# Designing a minibinder for a GNAT-family acyltransferase

The target is a predicted N-acyltransferase of the GNAT family from Oscillospiraceae.

Target sequence: MYEVKFALGLAMLPDAAAIREAVFMREQGFSDEFDETDKTAHHVVVYDGNRPMATGRTFSENGETYHLGRIAVLKEYRGLHLGALVVQSLEKKALQLGAKKLELSAQVRVKGFYKKLGYMPVGKEYPDEHVPHILMQKNV

Starting binder sequence: GIEVPKEEDLIIRLEPPEPFSNAGYEFEVEYKGGKYYVEIDEKENIISIVEKRAGVSKKEVKEKLEKVKEKFLEKAKKEFKFNF

Co-folded model of the target and the binder:
């Protein structure tokens, strides 16, 4: 049985930072992974015992639309549906905080992952870091 | 997952890509009683094999997959385009 832990602010959940470093920096090569939003976002880590496996964050600037992002699963724990569990855990947290709409910026290559979770593409594709992206939203 | 046609006692299922991987294609593979999660990049290199159910070594699975890689990837690309 997996344990799901939340914290407000990244400093309060260092395993989230460690997972993002492993996935986005070491595996994917990004250099500017962490930002000011990390200080105010709600972060989640999914555990198997003492083993952190997956993370994500959610935040809102207006209290009604919550953005989900930084969703990562350590390589050795992929294929266990943990990405979906992270998204669903963040959705539950956002609803508890008063969310009326959920949104995220998805690489077009992976829009199917989010469609399966009830998100719909909105607007035009746009480049981000030279990769096509699309805004995806879910009303709640 | 979407099963691609069988090759050499391999059962290969194409999985939808996930946002946290460098993989171009992701597969669930069954071989000789084992189950493995396999990531292949857009240059068609196998970049990850994770054992999900005990079976033969990951080295043996990788060698077997390499023998049939061009064939199953060609079919997987068609299925990806059609289904995702």
């Amino acid at each position: 049985m997996y344990e799901v832990k939340f914290a407000l602010g990244l400093a309060m959940l260092p395993d989230a930072a460690a997972i993002r470093e492993a996935v986005f920096m070491r595996e994917q090569g990004f250099s500017d992974e962490f930002d000011e939003t990390d200080k105010t976002a709600h972060h989640v880590v999914v555990y198997d015992g003492n083993r952190p496996m997956a993370t994500g964050r959610t935040f809102s600037e207006n209290g009604e639309t919550y953005h989900l992002g930084r969703i990562a699963v350590l390589k050795e724990y992929r294929g266990l549906h943990l990405g979906a569990l992270v998204v669903q855990s963040l959705e539950k947290k956002a609803l508890q905080l008063g969310a009326k709409k959920l949104e995220l910026s998805a690489q077009v290559r992976v829009k199917g992952f989010y469609k399966k979770l009830g998100y719909m593409p909105v607007g035009k594709e746009y480049p981000d870091e030279h990769v096509p992206h699309i805004l995806m939203q879910k009303n709640v | 997952g979407i099963e691609v046609p069988k090759e050499e006692d391999l059962i290969i299922r194409l999985e939808p890509p996930e946002p946290f991987s460098n993989a171009g294609y992701e597969f669930e593979v069954e071989y000789k009683g084992g189950k493995y999660y396999v990531e292949i990049d857009e240059k068609e290199n196998i970049i990850s094999i994770v054992e999900k159910r005990a079976g033969v070594s990951k080295k043996e699975v990788k060698e077997k997959l390499e023998k049939v890689k061009e064939k199953f990837l060609e079919k997987a690309k068609k299925e990806f385009k059609f289904n995702f």

All structures and binding effects here are computed, and confirming them would take experiments.

## The binder loop at positions 17–23

Problem: With the starting binder as the reference, does P17G+P19I make association with the target less stable?

Solution: Yes, predicted association becomes far less stable. The binder's Pro17 rests against target Arg109 and Val110, and its Pro19 against target Phe113 and Tyr114. The variant cannot be placed reliably. Proline restricts the backbone, so replacing both may cost the loop its shape.

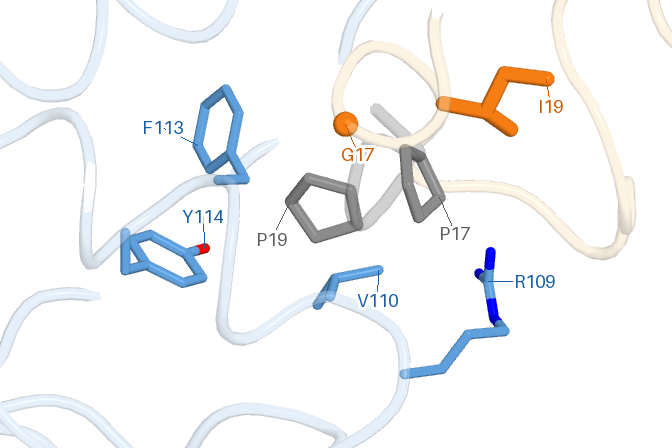
P17G+P19I laid onto the reference pose, with old side chains gray, new ones orange, and target Arg109, Val110, Phe113 and Tyr114 blue. In every panel, a dashed line is a polar contact in that particular model; only those that persist from model to model count as bonds in the text.

Problem: True or false: F20Y+E39V+E42F would outperform the reference in binding.

Solution: False, it is predicted to underperform, and its position is uncertain. Binder Phe20 nestles among target Ile71, Ala72, Val73, Arg78 and Gly83, a largely nonpolar pocket that may not welcome tyrosine's hydroxyl. Valine also removes the salt bridge from Glu39, on binder strand 3, to target Arg78, while binder loop residue Glu42 only grazes target Arg109. Their separate effects are unknown.

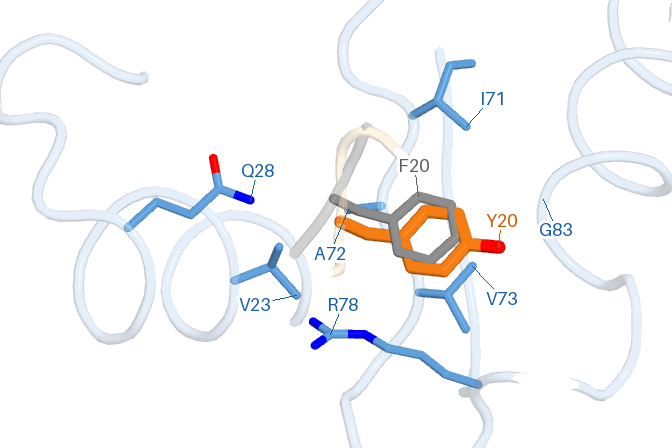
F20Y among target Ile71, Ala72, Val73, Arg78 and Gly83.

Problem: Is P17M+E18F+A23Y an upgrade over the reference?

Solution: No, it's a large downgrade in predicted binding. In the reference, binder Pro17 touches target Arg109 and Val110, binder Glu18 lies against target Phe113, and binder Ala23 makes a backbone hydrogen bond to Arg109. No dependable arrangement emerges for the variant, perhaps because the bulkier side chains crowd the loop.

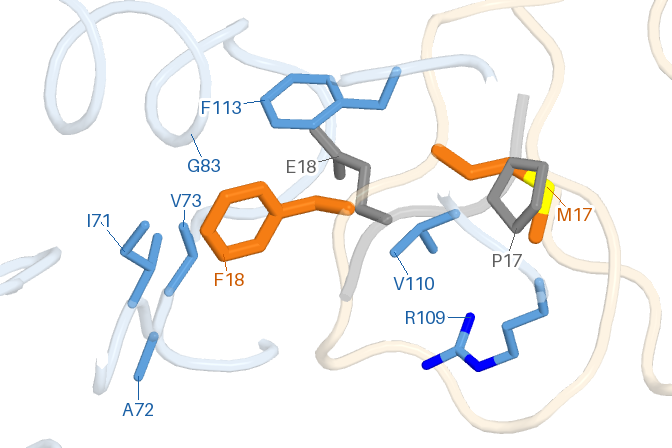
P17M+E18F with target residues including Arg109, Val110 and Phe113.

Problem: What's S21V+N22E likely to do to binding?

Solution: It is expected to diminish it. Binder Ser21 hydrogen-bonds through its backbone to target Arg109, and binder Asn22 bonds to the backbone of target Glu27 while touching the adjacent Gln28. The new contacts are unresolved, but glutamate cannot donate asparagine's hydrogen bond and could be repelled by Glu27.

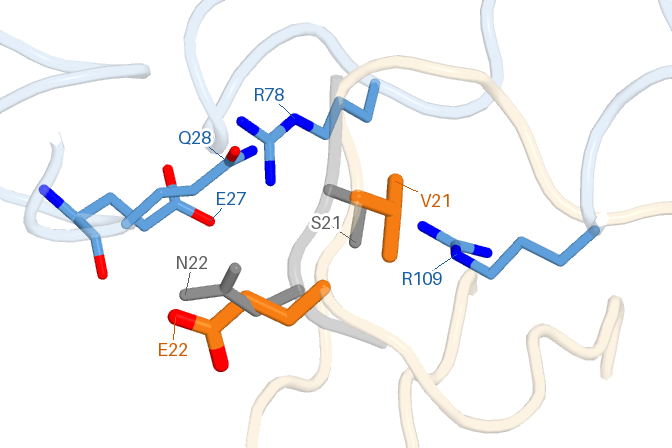
S21V+N22E beside target Glu27, Gln28, Arg78 and Arg109.

## The binder's strands and the neighbouring loop

Problem: Does S48N make the association less stable?

Solution: No, the modelled association becomes more stable, and this variant becomes the reference. On binder strand 4, Ser48 only brushes target Lys75, whereas the longer Asn48 packs against it and hydrogen-bonds to its backbone. Binder Ile47 gains a backbone bond to Lys75 too, suggesting a better-anchored strand. Meanwhile, binder Lys52 shifts its hydrogen bond from the backbone of target Arg78 to that of Gly79, and binder Glu18 leaves target Phe113.

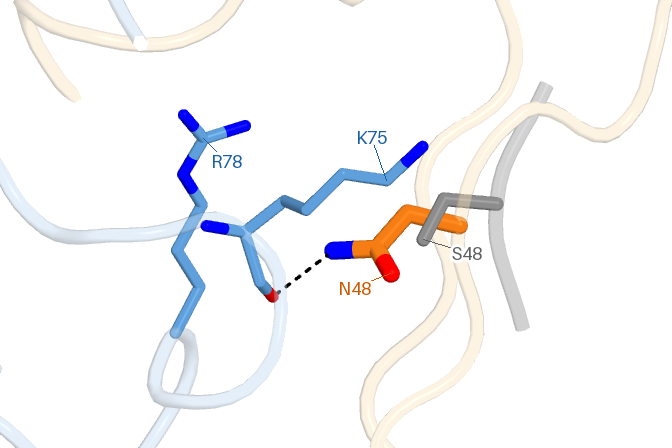
S48N beside target Lys75 and Arg78.

Problem: True or false: P17I+P19G+Y37L would bind better than the reference.

Solution: False, it is predicted to underperform badly, with no trustworthy placement. It removes the binder prolines covering target Arg109, Val110, Phe113 and Tyr114, along with the ring of Tyr37, on binder strand 3, which lies on target Arg78 and Gly79. Both loop rigidity and packing plausibly suffer.

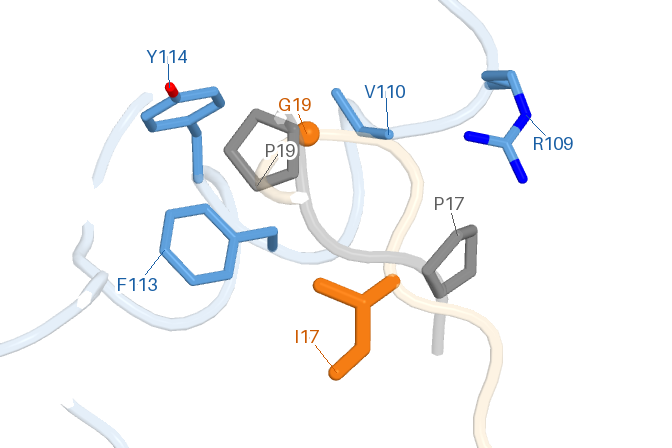
P17I+P19G laid onto the reference pose, near target Arg109, Val110, Phe113 and Tyr114.

Problem: Is S21T+N22M an upgrade for binding?

Solution: Yes, it's a predicted upgrade, and both changes enter the reference. Where binder Ser21 now makes only glancing contacts, Thr21 packs against target Arg78 and forms a backbone hydrogen bond to target Arg109. Binder Met22 gives up asparagine's hydrogen bond and lies along target Glu27 and Gln28. Binder Glu18 gains a backbone bond to Arg109 and returns to target Phe113. Added nonpolar surface may help, though neither change is tested alone.

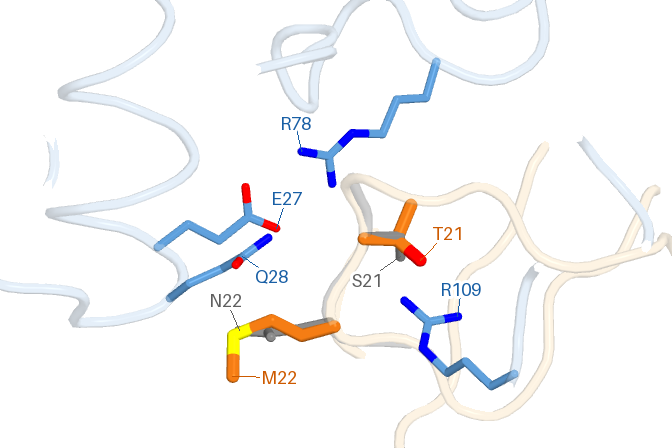
S21T+N22M with target Glu27, Gln28, Arg78 and Arg109.

Problem: What's T21I+Y37R+V50I likely to do to binding?

Solution: It is expected to diminish it greatly. The binder's Thr21 and Tyr37 both contact target Arg78, and its strand 4 residue Val50 contacts target Glu76. An arginine at binder position 37 might repel Arg78, but the variant's geometry is too uncertain to tell.

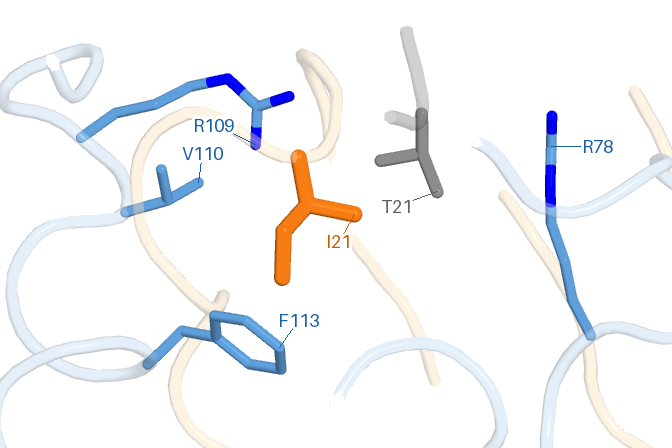
T21I laid onto the reference pose, near target Arg78, Arg109, Val110 and Phe113.

Problem: Does T21I alone destabilize the association?

Solution: Yes, computed stability falls sharply. Binder Ile21 keeps the backbone bond to target Arg109 but loses the packing against target Arg78. Its neighbours suffer too: Glu18 loses its bond to Arg109, Phe20 leaves target Gly83, and Met22 leaves target Glu27. A larger side chain without a hydroxyl seems to unseat the loop.

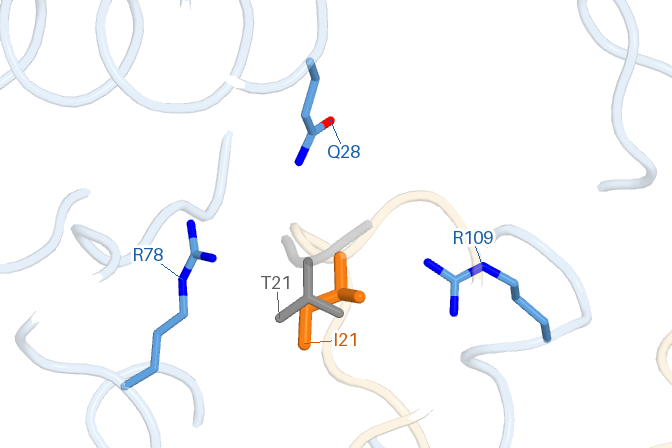
T21I beside target Gln28, Arg78 and Arg109.

Problem: True or false: K52H+K67E would outperform the reference.

Solution: True, it is predicted to bind better and becomes the reference. On binder strand 4, Lys52 bonds to the backbone of target Gly79. Its replacement, His52, bonds to the backbone of target Arg78 and packs against target Gly79 and Leu80, so a compact polar ring may suit this surface. Binder helix position 67 has no lasting target contact before or after, although its contribution cannot be excluded.

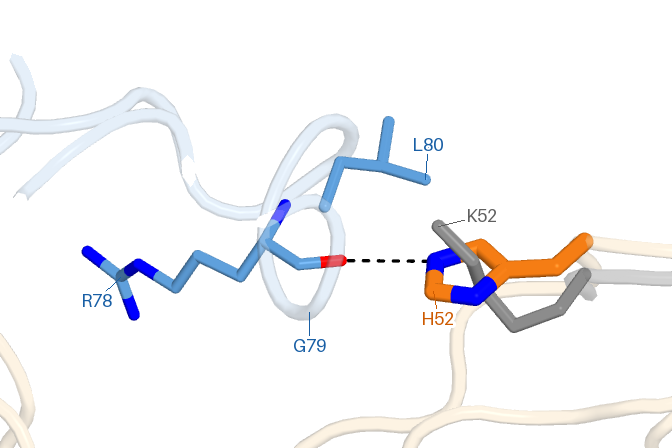
K52H beside target Arg78, Gly79 and Leu80.

## Around target Arg109 and Lys75

Problem: Is P17A+G24E an upgrade over the reference?

Solution: No, it's a sideways move in predicted binding, so the reference stays. The packing of binder Pro17 against target Val110 gives way to faint contacts with target Arg109, Val110 and Phe113. On binder strand 2, Gly24 has no steady contact and Glu24 merely skims Arg109, forming no salt bridge.

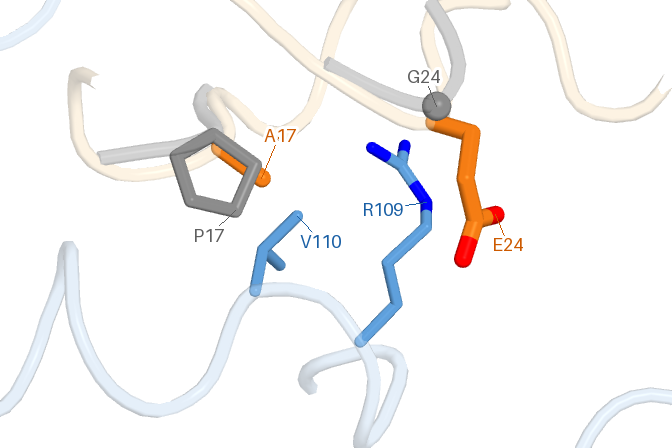
P17A+G24E near target Arg109 and Val110.

Problem: What's P16Q+P19L+T21Y likely to do to binding?

Solution: A steep decline is predicted. Binder Pro16 scarcely reaches target Lys116, while Gln16 meets target Gly112 and Phe113. However, binder position 19 moves from target Phe113 and Tyr114 to Gly83, and binder position 21 from target Arg78 and Arg109 to Val131. Binder Phe20 loses target Ala72 and Val73. Target Arg109 loses its bond with binder Glu18 and picks up binder Gly24 and Phe80. The new contacts apparently cannot make up for a displaced loop.

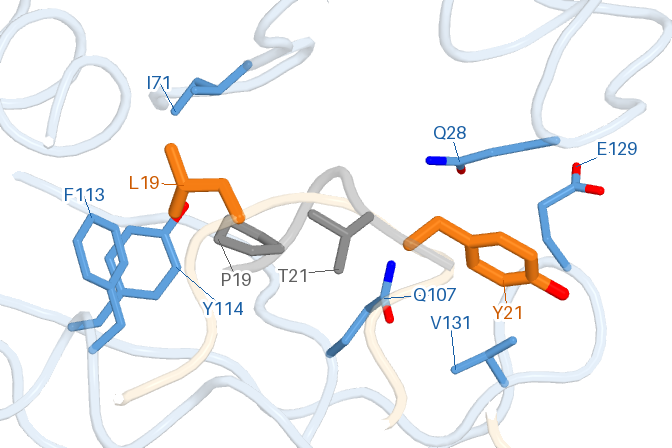
P19L+T21Y with target residues including Phe113, Tyr114 and Val131.

Problem: Does P17A+E74K make the association less stable?

Solution: No, modelled stability is about the same, and neither change is kept. Binder Ala17 again exchanges proline's packing against target Val110 for light contacts, and binder helix position 74 has no steady target partner with either charge. This proline appears replaceable by a small residue.

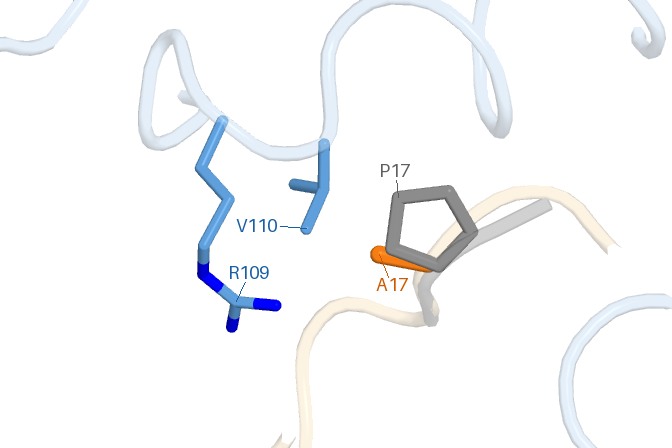
P17A near target Arg109 and Val110.

Problem: True or false: N48D would outperform the reference.

Solution: False, its predicted binding is far worse. Binder Asp48 still touches target Lys75 but no longer bonds to its backbone. Binder Ile47 loses its bond to Lys75, binder Pro17 leaves target Val110, and binder Glu18 loses its bond to target Arg109. Aspartate has nearly asparagine's shape, so the likely cause is the missing hydrogen-bond donor or the added charge.

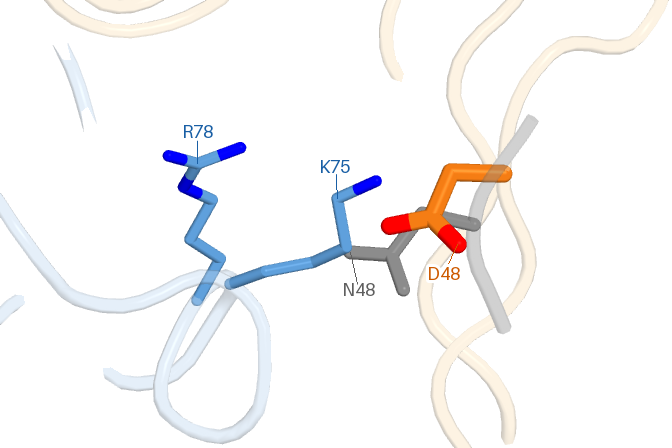
N48D beside target Lys75 and Arg78.

Problem: Is P17A+T21V an upgrade for binding?

Solution: No, it's a predicted downgrade. Binder Ala17 again touches the target only lightly. Binder Val21 preserves threonine's contacts with target Arg78 and Arg109, but binder Ala23 loses its backbone bond to Arg109. Valine resembles threonine without the hydroxyl, so the result fits a preference for a small polar residue, though T21V is not tested alone.

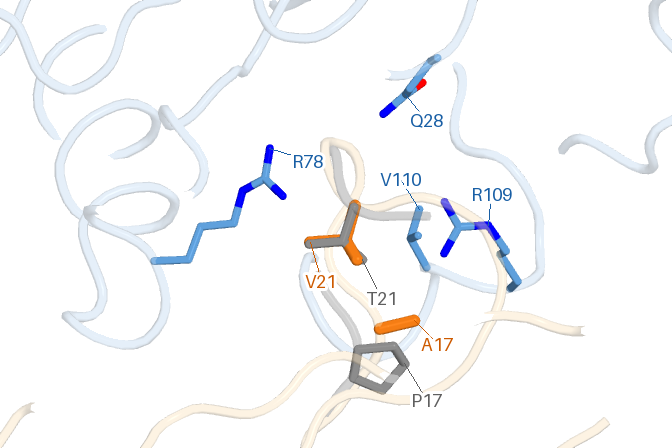
P17A+T21V with target Gln28, Arg78, Arg109 and Val110.

Problem: What's E18K+P19V+A23T likely to do to binding?

Solution: It is expected to weaken it severely, and the variant finds no convincing position. The binder's Glu18 and Ala23 hold target Arg109 through backbone bonds, while its Glu18 and Pro19 cover target Phe113. Lysine might repel Arg109, and losing Pro19 might loosen the loop.

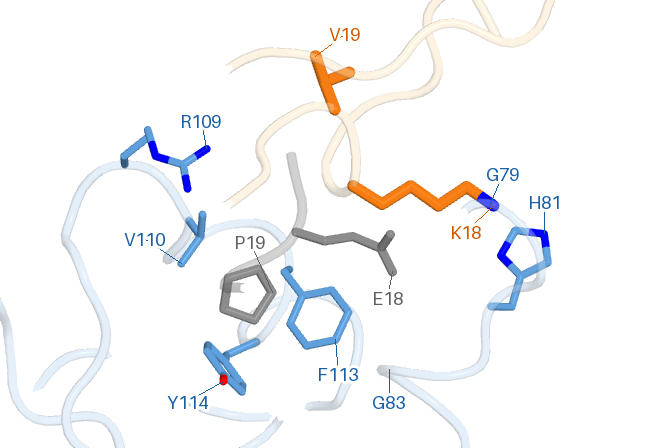
E18K+P19V laid onto the reference pose, near target Arg109, Val110, Phe113 and Tyr114.

Problem: Does E8G+P17A+E51A make the association less stable?

Solution: No, predicted association becomes more stable, making this the reference. Binder Ala17 here keeps proline's packing against target Val110, and binder Pro16 settles onto target Gly112, Phe113 and Lys116. Binder positions 8, in a loop, and 51, on strand 4, have no steady target contact before or after. The contacts do not explain why this combination differs from the other P17A variants.

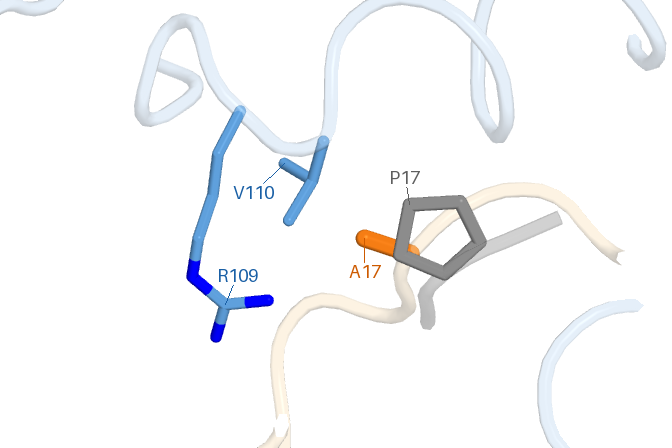
P17A beside target Arg109 and Val110.

Problem: True or false: K43N+F82K would outperform the reference.

Solution: False, the two are predicted to tie, and the reference stands. Neither binder loop position 43 nor helix position 82 engages the target steadily in either design. Binder Pro16 loses target Gly112 and binder Pro19 loses target Val110, at no evident cost.

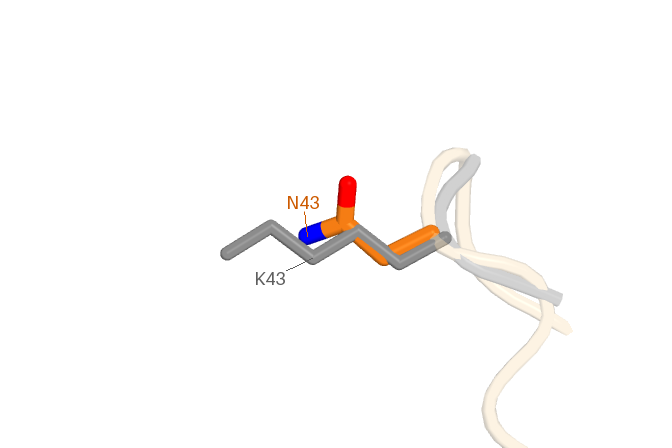
K43N, with no target residue close enough to draw.

## What the target wants from a binder

The best design carries S48N, S21T+N22M, K52H+K67E and E8G+P17A+E51A. It is predicted to bind far better than the start, with a confidently modelled interface.

Final binder sequence: GIEVPKEGDLIIRLEPAEPFTMAGYEFEVEYKGGKYYVEIDEKENIINIVAHRAGVSKKEVKEKLEEVKEKFLEKAKKEFKFNF

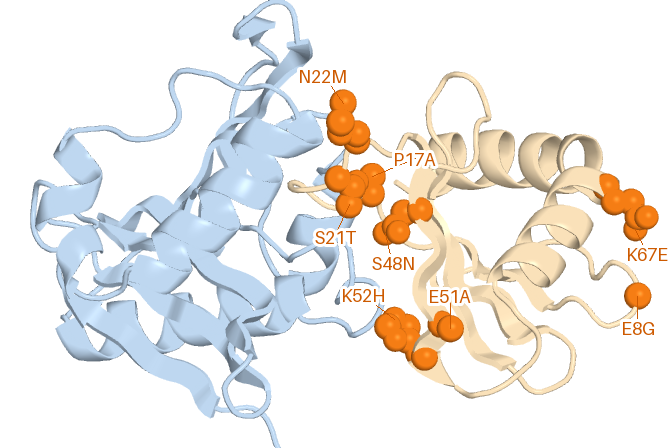
The final complex, with the target pale blue, the binder pale orange and side chains that differ from the start as orange spheres.

The predictions favor a closely fitted binder loop at positions 16–23. Its Pro16 and Pro19 cover the surface around target Phe113, and its Phe20 fills the pocket around target Ile71, Ala72 and Val73. Binder position 17 accepts proline or alanine, position 21 suits a small polar residue such as threonine, and Met22 supplies packing beside it. The backbones of binder Glu18, Thr21 and Ala23 hold target Arg109.

On the binder's strands, the favored design has the hydrogen-bond donor Asn48 at the backbone of target Lys75, and the polar ring of His52 along target Arg78 to Leu80. It retains its aromatic Tyr37 and acidic Glu39 at target Arg78, and its nonpolar Val50 at target Glu76.

The predictions most directly disfavor isoleucine at binder position 21 and aspartate at 48. Replacing binder Pro19, Phe20 or Tyr37, or loading the loop with several bulky side chains, also looks unfavorable, though that evidence comes only from combined changes.